# Side-chain replacements in a minibinder against itaconyl-CoA hydratase

The starting design was an 89-residue helical minibinder, modelled with its first helix lying across a strand and a neighbouring helix of itaconyl-CoA hydratase from Pseudomonadota. All structures and outcomes described here were predicted by a model, and none was measured.

Target sequence: MSTGKTCRYYWEDFPVGQVTEFGGITLSEEDIVRFAREFDPQPFHIDAEAAKHSMFGGLIASGWHTCGLAMRMMCDAYLLEAASLGSPGVDNIRWLKPVRPGDTLRVRCVVLEARPLESKPHVGLVRNRWEVLNQHGEEVMQMEGYGMFKRRKG

Starting binder sequence: MSAAERALAARRARSRLFFAASQYFARNSPRTKEIAAEALEELKENFGGGPNAAKRERIYRRLEALLSSGDTSEATRREYLRVVRELYQ

The two are predicted to dock like this:
């Protein structure tokens, strides 16, 4: 009998080939500017008038903002409920389409690899591709990376 | 609880539902059916009134029917995805 909360997800819950979709966050112009003023203050992320004259033709979100939103959607969907031990990093980040005020983003997550960690038998690795989609189903960003999770038989 | 806190809770419950149900209908884990059902019940209890309430109720009733059917065929998985994507439109 457990007297405390256990996690809902462990390494075994992320088999290769799994495809999930989750999220649904709408960005406002104010959200875009707020993030960019702090982290990526290029003119086309903070100044709508300047952005009109850029190659983007209008204000767009920083690509790093989109990464943060993907992380937030993963947290809301599973990471806060999972036996997560963190990640050594992400790679293959591609910003494929502009993200504009009013866009609603979601994540499609594909498990590419799932294996026990050789050096720590109670830990498993999961490699994902995260595809961020807008309200039209267009992919605006993608990235891959490993997550580490406790195994359920740990 | 503020309106913003309530909206955030609803968003988080929707995300838990979608993630768990995605796994269930892909036959990755039968145990996620219960996780999805819990999240769906939370949404039904907390999604109150407001614009599009009838649309949300229809969607949640459909999701509940899909979850309770026990059918995890590819056709049912595609129907599940079609239904949840209506929430983005």
């Amino acid at each position: 009998m457990s007297t405390g909360k256990t996690c809902r997800y462990y390494w075994e819950d992320f088999p290769v080939g799994q495809v999930t979709e989750f999220g649904g966050i709408t960005l406002s112009e104010e959200d875009i500017v707020r993030f960019a003023r702090e982290f990526d203050p290029q003119p086309f992320h903070i100044d709508a008038e300047a952005a009109k004259h850029s190659m983007f033709g209008g204000l767009i979100a920083s690509g790093w903002h989109t990464c943060g939103l993907a992380m937030r959607m993963m947290c809301d969907a599973y990471l806060l409920e999972a036996a997560s031990l963190g990640s050594p990093g992400v790679d293959n980040i591609r910003w494929l389409k502009p993200v504009r005020p009013g866009d609603t983003l979601r994540v499609r997550c594909v498990v590419l690899e799932a294996r026990p960690l050789e050096s720590k038998p109670h830990v498993g690795l999961v490699r994902n591709r995260w595809e961020v989609l807008n309200q039209h189903g267009e992919e605006v960003m993608q990235m891959e990376g490993y997550g580490m999770f406790k195994r359920r038989k740990g | 609880m503020s309106a913003a806190e309530r909206a955030l809770a609803a968003r988080r419950a929707r995300s838990r539902l979608f993630f768990a149900a995605s796994q269930y209908f892909a036959r990755n884990s039968p145990r996620t059916k219960e996780i999805a059902a819990e999240a769906l019940e939370e949404l039904k209890e907390n999604f109150g009134g407001g614009p599009n309430a009838a649309k949300r109720e229809r969607i949640y009733r459909r999701l509940e029917a899909l979850l309770s059917s026990g059918d995890t065929s590819e056709a049912t998985r595609r129907e599940y995805l079609r239904v949840v994507r209506e929430l983005y439109q």

On binder helix 1, F19 sat among target Y9, F14, T20, F22, A77 and Y78, while R11 and R12 formed salt bridges with target D76. Binder F18, S22 and Q23 followed the target strand. Helix 2 met target R8 and Y9, and helix 4 reached target E21, G23 and G24.

## 1. F19S

F19S caused a large predicted loss. The model could no longer place the binder with confidence, probably because a small, polar serine could not fill the largely aromatic target pocket that had held the phenyl ring.

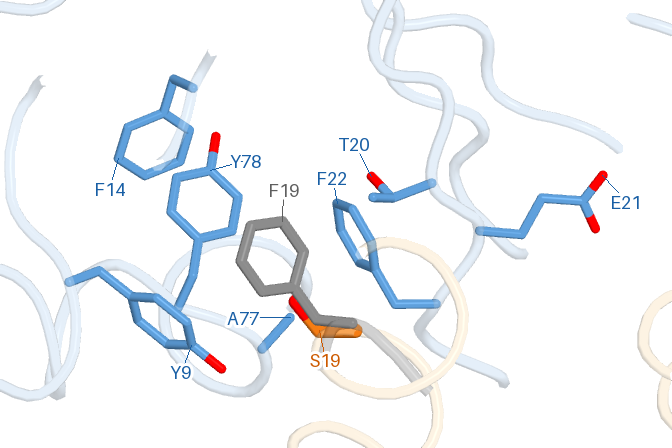
F19S laid onto the earlier pose, with the old side chain gray, the new one orange, and target Y9, F14, T20, E21, F22, A77 and Y78 blue. The close-ups each come from a single predicted structure, whose polar contacts are dashed; the description keeps to bonds found in a majority of the models.

## 2. R85M

The R85M mutant was far less likely to bind, by the model. On helix 4, R85 had formed a salt bridge with target E21 while lying near the like-charged target R106. Methionine gave no reliable pose, suggesting that the design depended on that bridge at this stage.

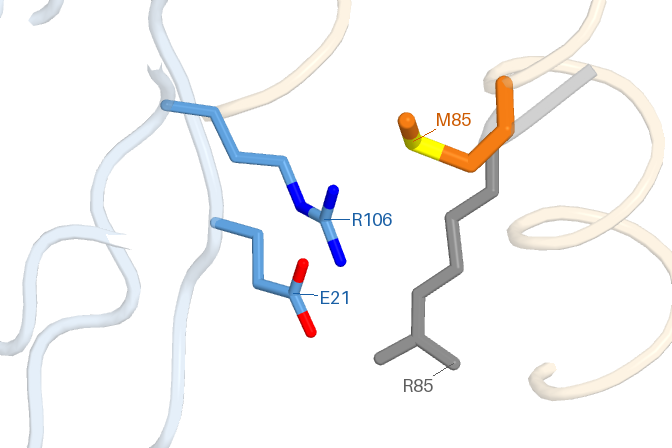
R85M with target E21 and R106.

## 3. R27S

R27S was predicted to improve binding, and the mutant became the working design. Neither arginine nor serine made a lasting target contact from this loop position, so direct contacts did not explain the gain.

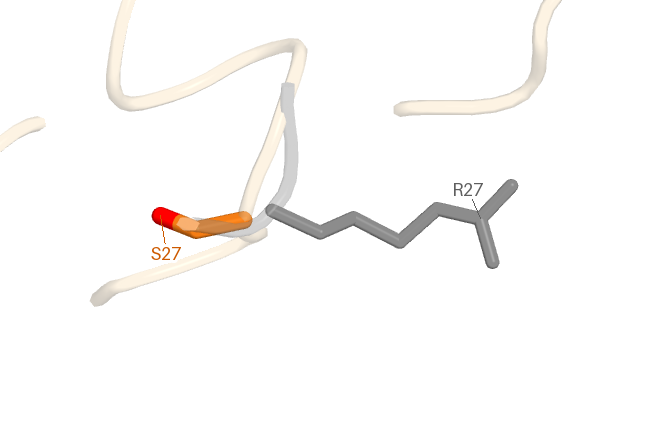
R27S, with no target residue near enough to be drawn.

## 4. F19K, R31L and R77S

Together, F19K, R31L and R77S had a strongly negative predicted effect. Binder R31, on helix 2, had bonded to target D13 and the backbone of target R8, while R77 on helix 4 had only grazed target V19. No dependable complex emerged. Burying a charge in the F19 pocket was a plausible cause, although it was not tested alone.

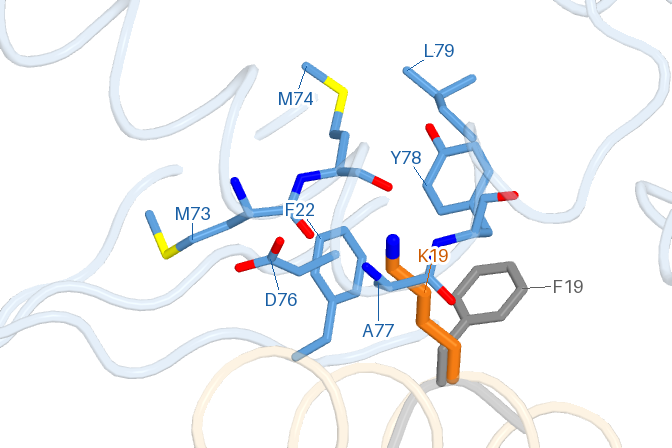
F19K laid onto the earlier pose, with target F22, M73, M74, D76, A77, Y78 and L79.

## 5. A26S

A26S left predicted binding essentially unchanged and was not kept. Alanine had made no steady contact from helix 1, whereas serine hydrogen-bonded to the backbone of target V19. Other contacts appeared, including a salt bridge from binder R16 to target E81, but binder F19 lost touch with target F14. New polar bonds may bring little when they merely replace bonds to water.

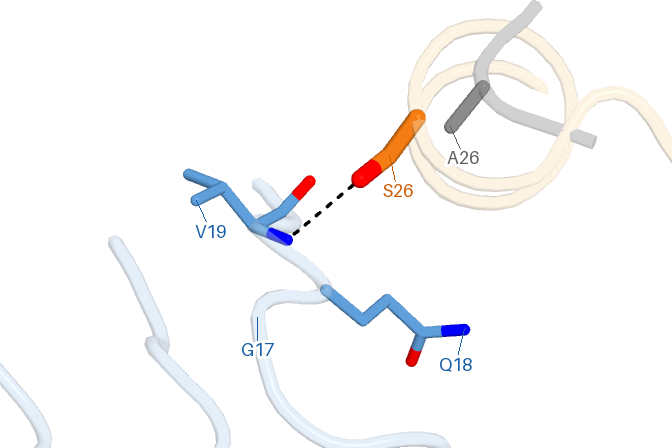
A26S with target G17, Q18 and V19.

## 6. S22T

S22T was inferior by the score and was set aside. Threonine preserved this helix 1 position's contact with target T20 and its hydrogen bond to the target E21 backbone, and added packing against E21. However, binder S15 parted from target A77, and binder F19 from target F14. The extra methyl group may have shifted how the helix sat in this background.

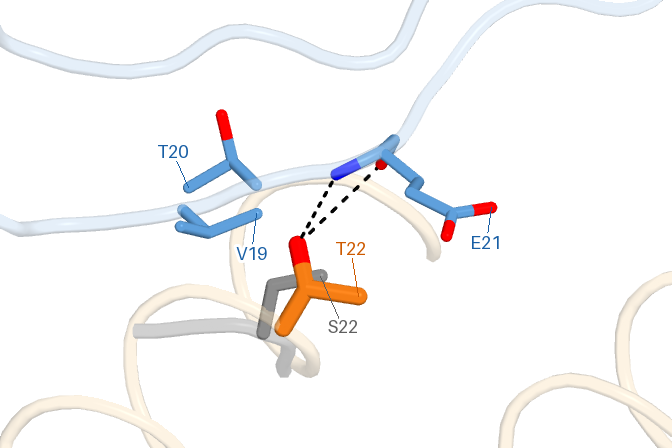
S22T with target V19, T20 and E21.

## 7. S15K and I35A

The pair S15K and I35A was predicted to impair binding severely. Binder S15 had rested against target D76 and A77 and hydrogen-bonded to the target G23 backbone, while I35 on helix 2 had covered target R8 and Y9. The mutant's placement was uncertain. Crowding by lysine, lost packing at alanine, or both could have been responsible.

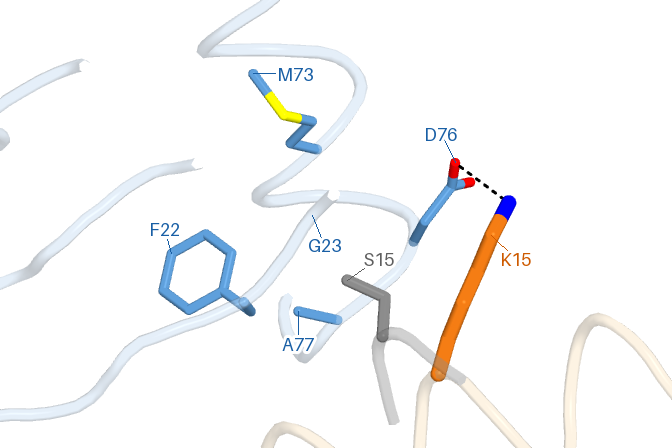
S15K with target F22, G23, M73, D76 and A77.

## 8. R31D, E38A and R85K

Combining R31D, E38A and R85K produced a large predicted loss. The original residues had formed salt bridges with target D13, R8 and E21, respectively, and the model found no convincing arrangement for the mutant. Aspartate could have repelled D13, alanine offered R8 no charge, and lysine kept the charge with a different reach. Their individual effects could not be separated.

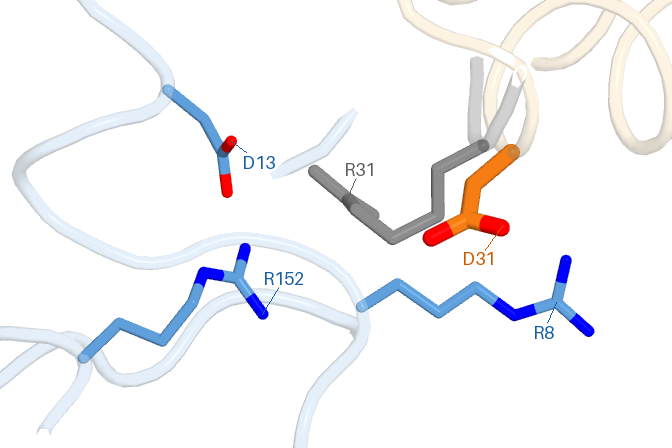
R31D with target R8, D13 and R152.

## 9. S15Y, F19V and I35Q

The mutant carrying S15Y, F19V and I35Q was far inferior by the score. It put a bulky ring where serine had fitted against target D76 and A77, shrank the pocket residue, and turned the partner of target R8 and Y9 polar. Any of these might explain why no well-defined complex was obtained.

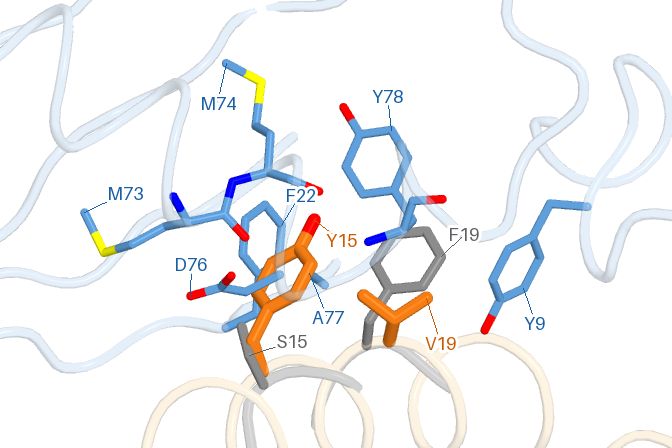
F19V and S15Y laid onto the earlier pose, with target Y9, F22, M73, M74, D76, A77 and Y78.

## 10. R16V

R16V made the design much less likely to bind, by the model. Arginine had reached from helix 1 to target E81, and with valine the binder's position was unresolved. A short, branched, uncharged residue probably suited this acidic patch poorly, and valine is also less favourable in helices.

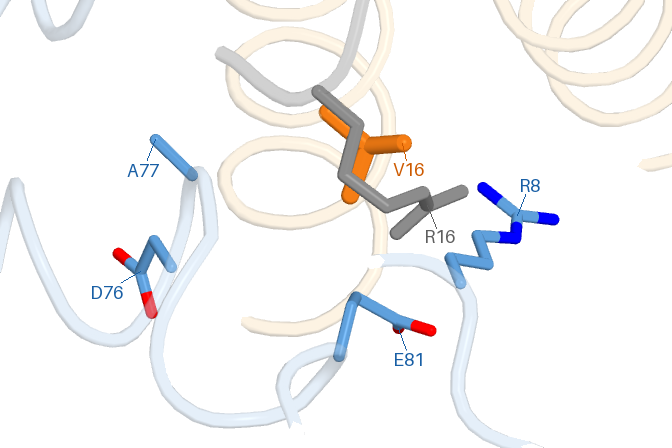
R16V with target R8, D76, A77 and E81.

## 11. F19L

The predicted effect of F19L was strongly negative. Leucine still touched target Y9, T20, F22, A77 and Y78, though not F14. Binder R11 left target I25, and binder R16 gained a salt bridge with target E81 while approaching the like-charged target R8. Hydrophobicity alone seemed insufficient in this pocket, which apparently preferred the size and flat face of a ring.

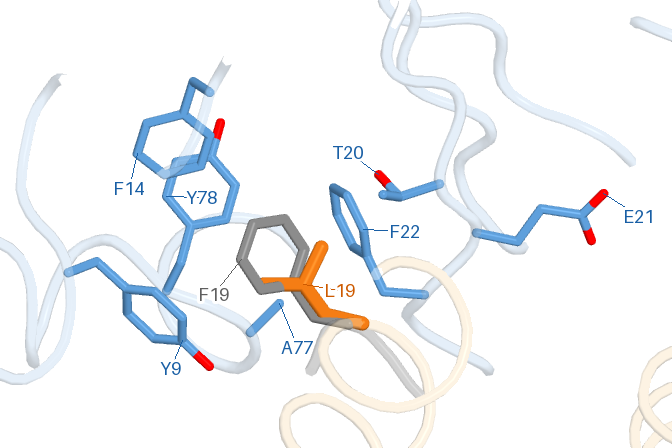
F19L with target Y9, F14, T20, E21, F22, A77 and Y78.

## 12. S22T, N28P and V84I

S22T, N28P and V84I together gave a large predicted gain, and all three entered the working design. T22 again added packing against target E21. Neither loop position 28 nor helix 4 position 84 held a steady target contact before or after. Binder R16 now touched target A77 and binder Q23 touched target T20, while binder F19 lost target F14 and binder R85 lost its bridge to target E21.

Because S22T alone had been unfavourable, the gain appeared to need at least one of its companions. Proline may have stiffened the loop, or isoleucine altered the binder's internal packing, but neither was tested separately.

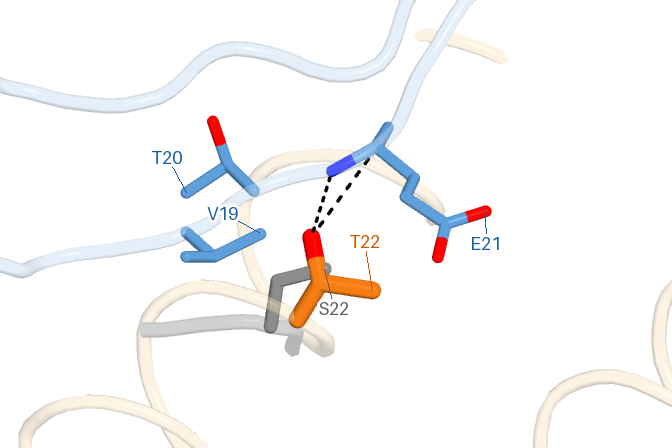
S22T with target V19, T20 and E21.

## 13. F19S

Repeated in the new working design, F19S was again predicted to impair binding greatly. Phenylalanine had contacted target Y9, T20, F22, A77 and Y78 and shared a backbone hydrogen bond with target E21. Serine yielded no trustworthy pose, implying that the pocket still needed filling.

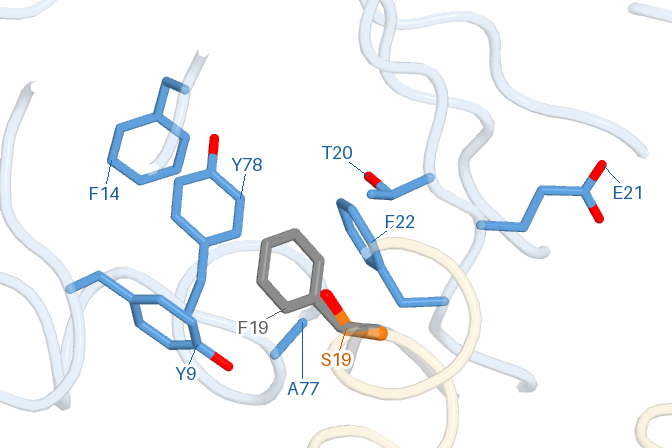
F19S with target Y9, F14, T20, E21, F22, A77 and Y78.

## 14. A26S and R85E

The mutant with A26S and R85E was superior by the score and became the working design. Where alanine had only brushed target Q18 and V19, serine packed against both and hydrogen-bonded to the V19 backbone. Binder F18 lost contact with target E21.

Position 85 had no steady target contact with either charge, which may explain why it now tolerated replacement. A26S had been neutral in an earlier background, so the gain could not be assigned to either change alone.

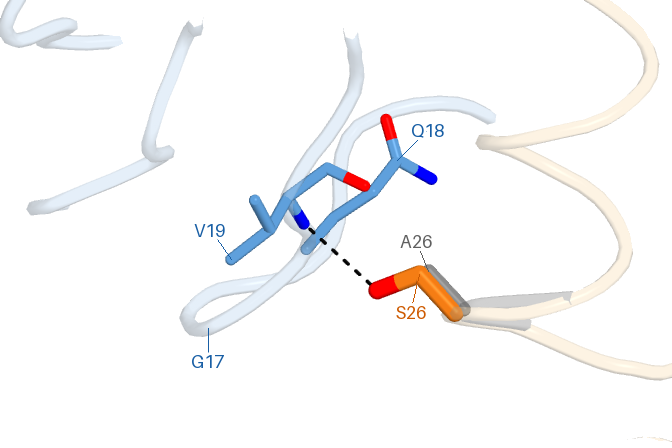
A26S with target G17, Q18 and V19.

## 15. A39S

The predicted effect of A39S was negligible, and the replacement was not retained. Alanine on helix 2 had no persistent target contact, and serine only skimmed target R8, probably too lightly to matter.

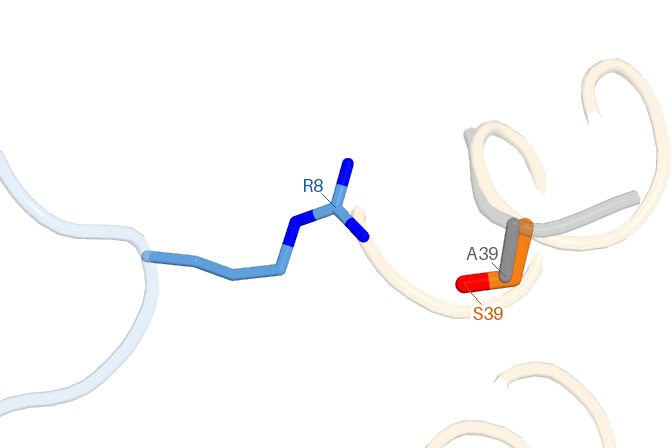
A39S with target R8.

## The final design and what the predictions favoured

The best design overall was mutant 14, carrying S22T, A26S, S27 in place of arginine, N28P, V84I and R85E. By the model, it was far more likely to bind than the starting design, and its interface was predicted with confidence.

Final binder sequence: MSAAERALAARRARSRLFFAATQYFSSPSPRTKEIAAEALEELKENFGGGPNAAKRERIYRRLEALLSSGDTSEATRREYLRVIEELYQ

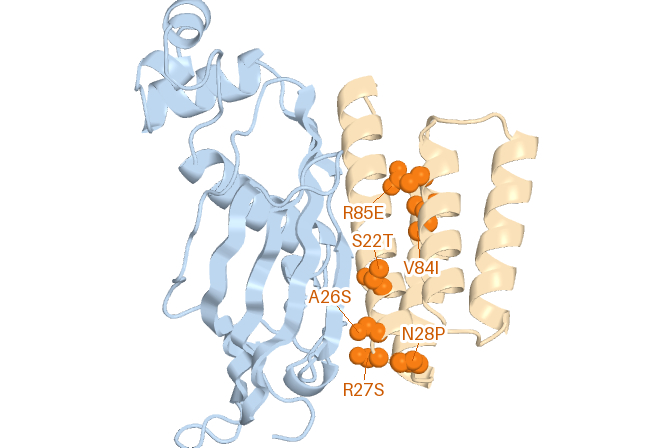
The whole final complex, with the target pale blue, the binder pale orange and side chains that differ from the start as orange spheres.

Above all, the predictions favoured phenylalanine at binder position 19, seated among target Y9, T20, F22, A77 and Y78. Nearby, they favoured arginine over valine at position 16, and the best design kept R11 and R12 paired with target D76. Along the target strand, binder T22 and S26 offered small hydroxyl side chains to the backbone of target E21 and V19, although each was part of a gain only in combination. The adjoining binder loop did best with serine at 27 and, as part of a group of replacements, proline at 28.

Support for a small residue at binder position 15, a hydrophobic one at 35 against target R8 and Y9, and the charges of binder R31 and E38 was less direct, since these were changed only alongside other positions. The predictions argued against putting a smaller, polar or charged residue in the aromatic pocket, and against replacing binder R85 on its own while it still bridged to target E21.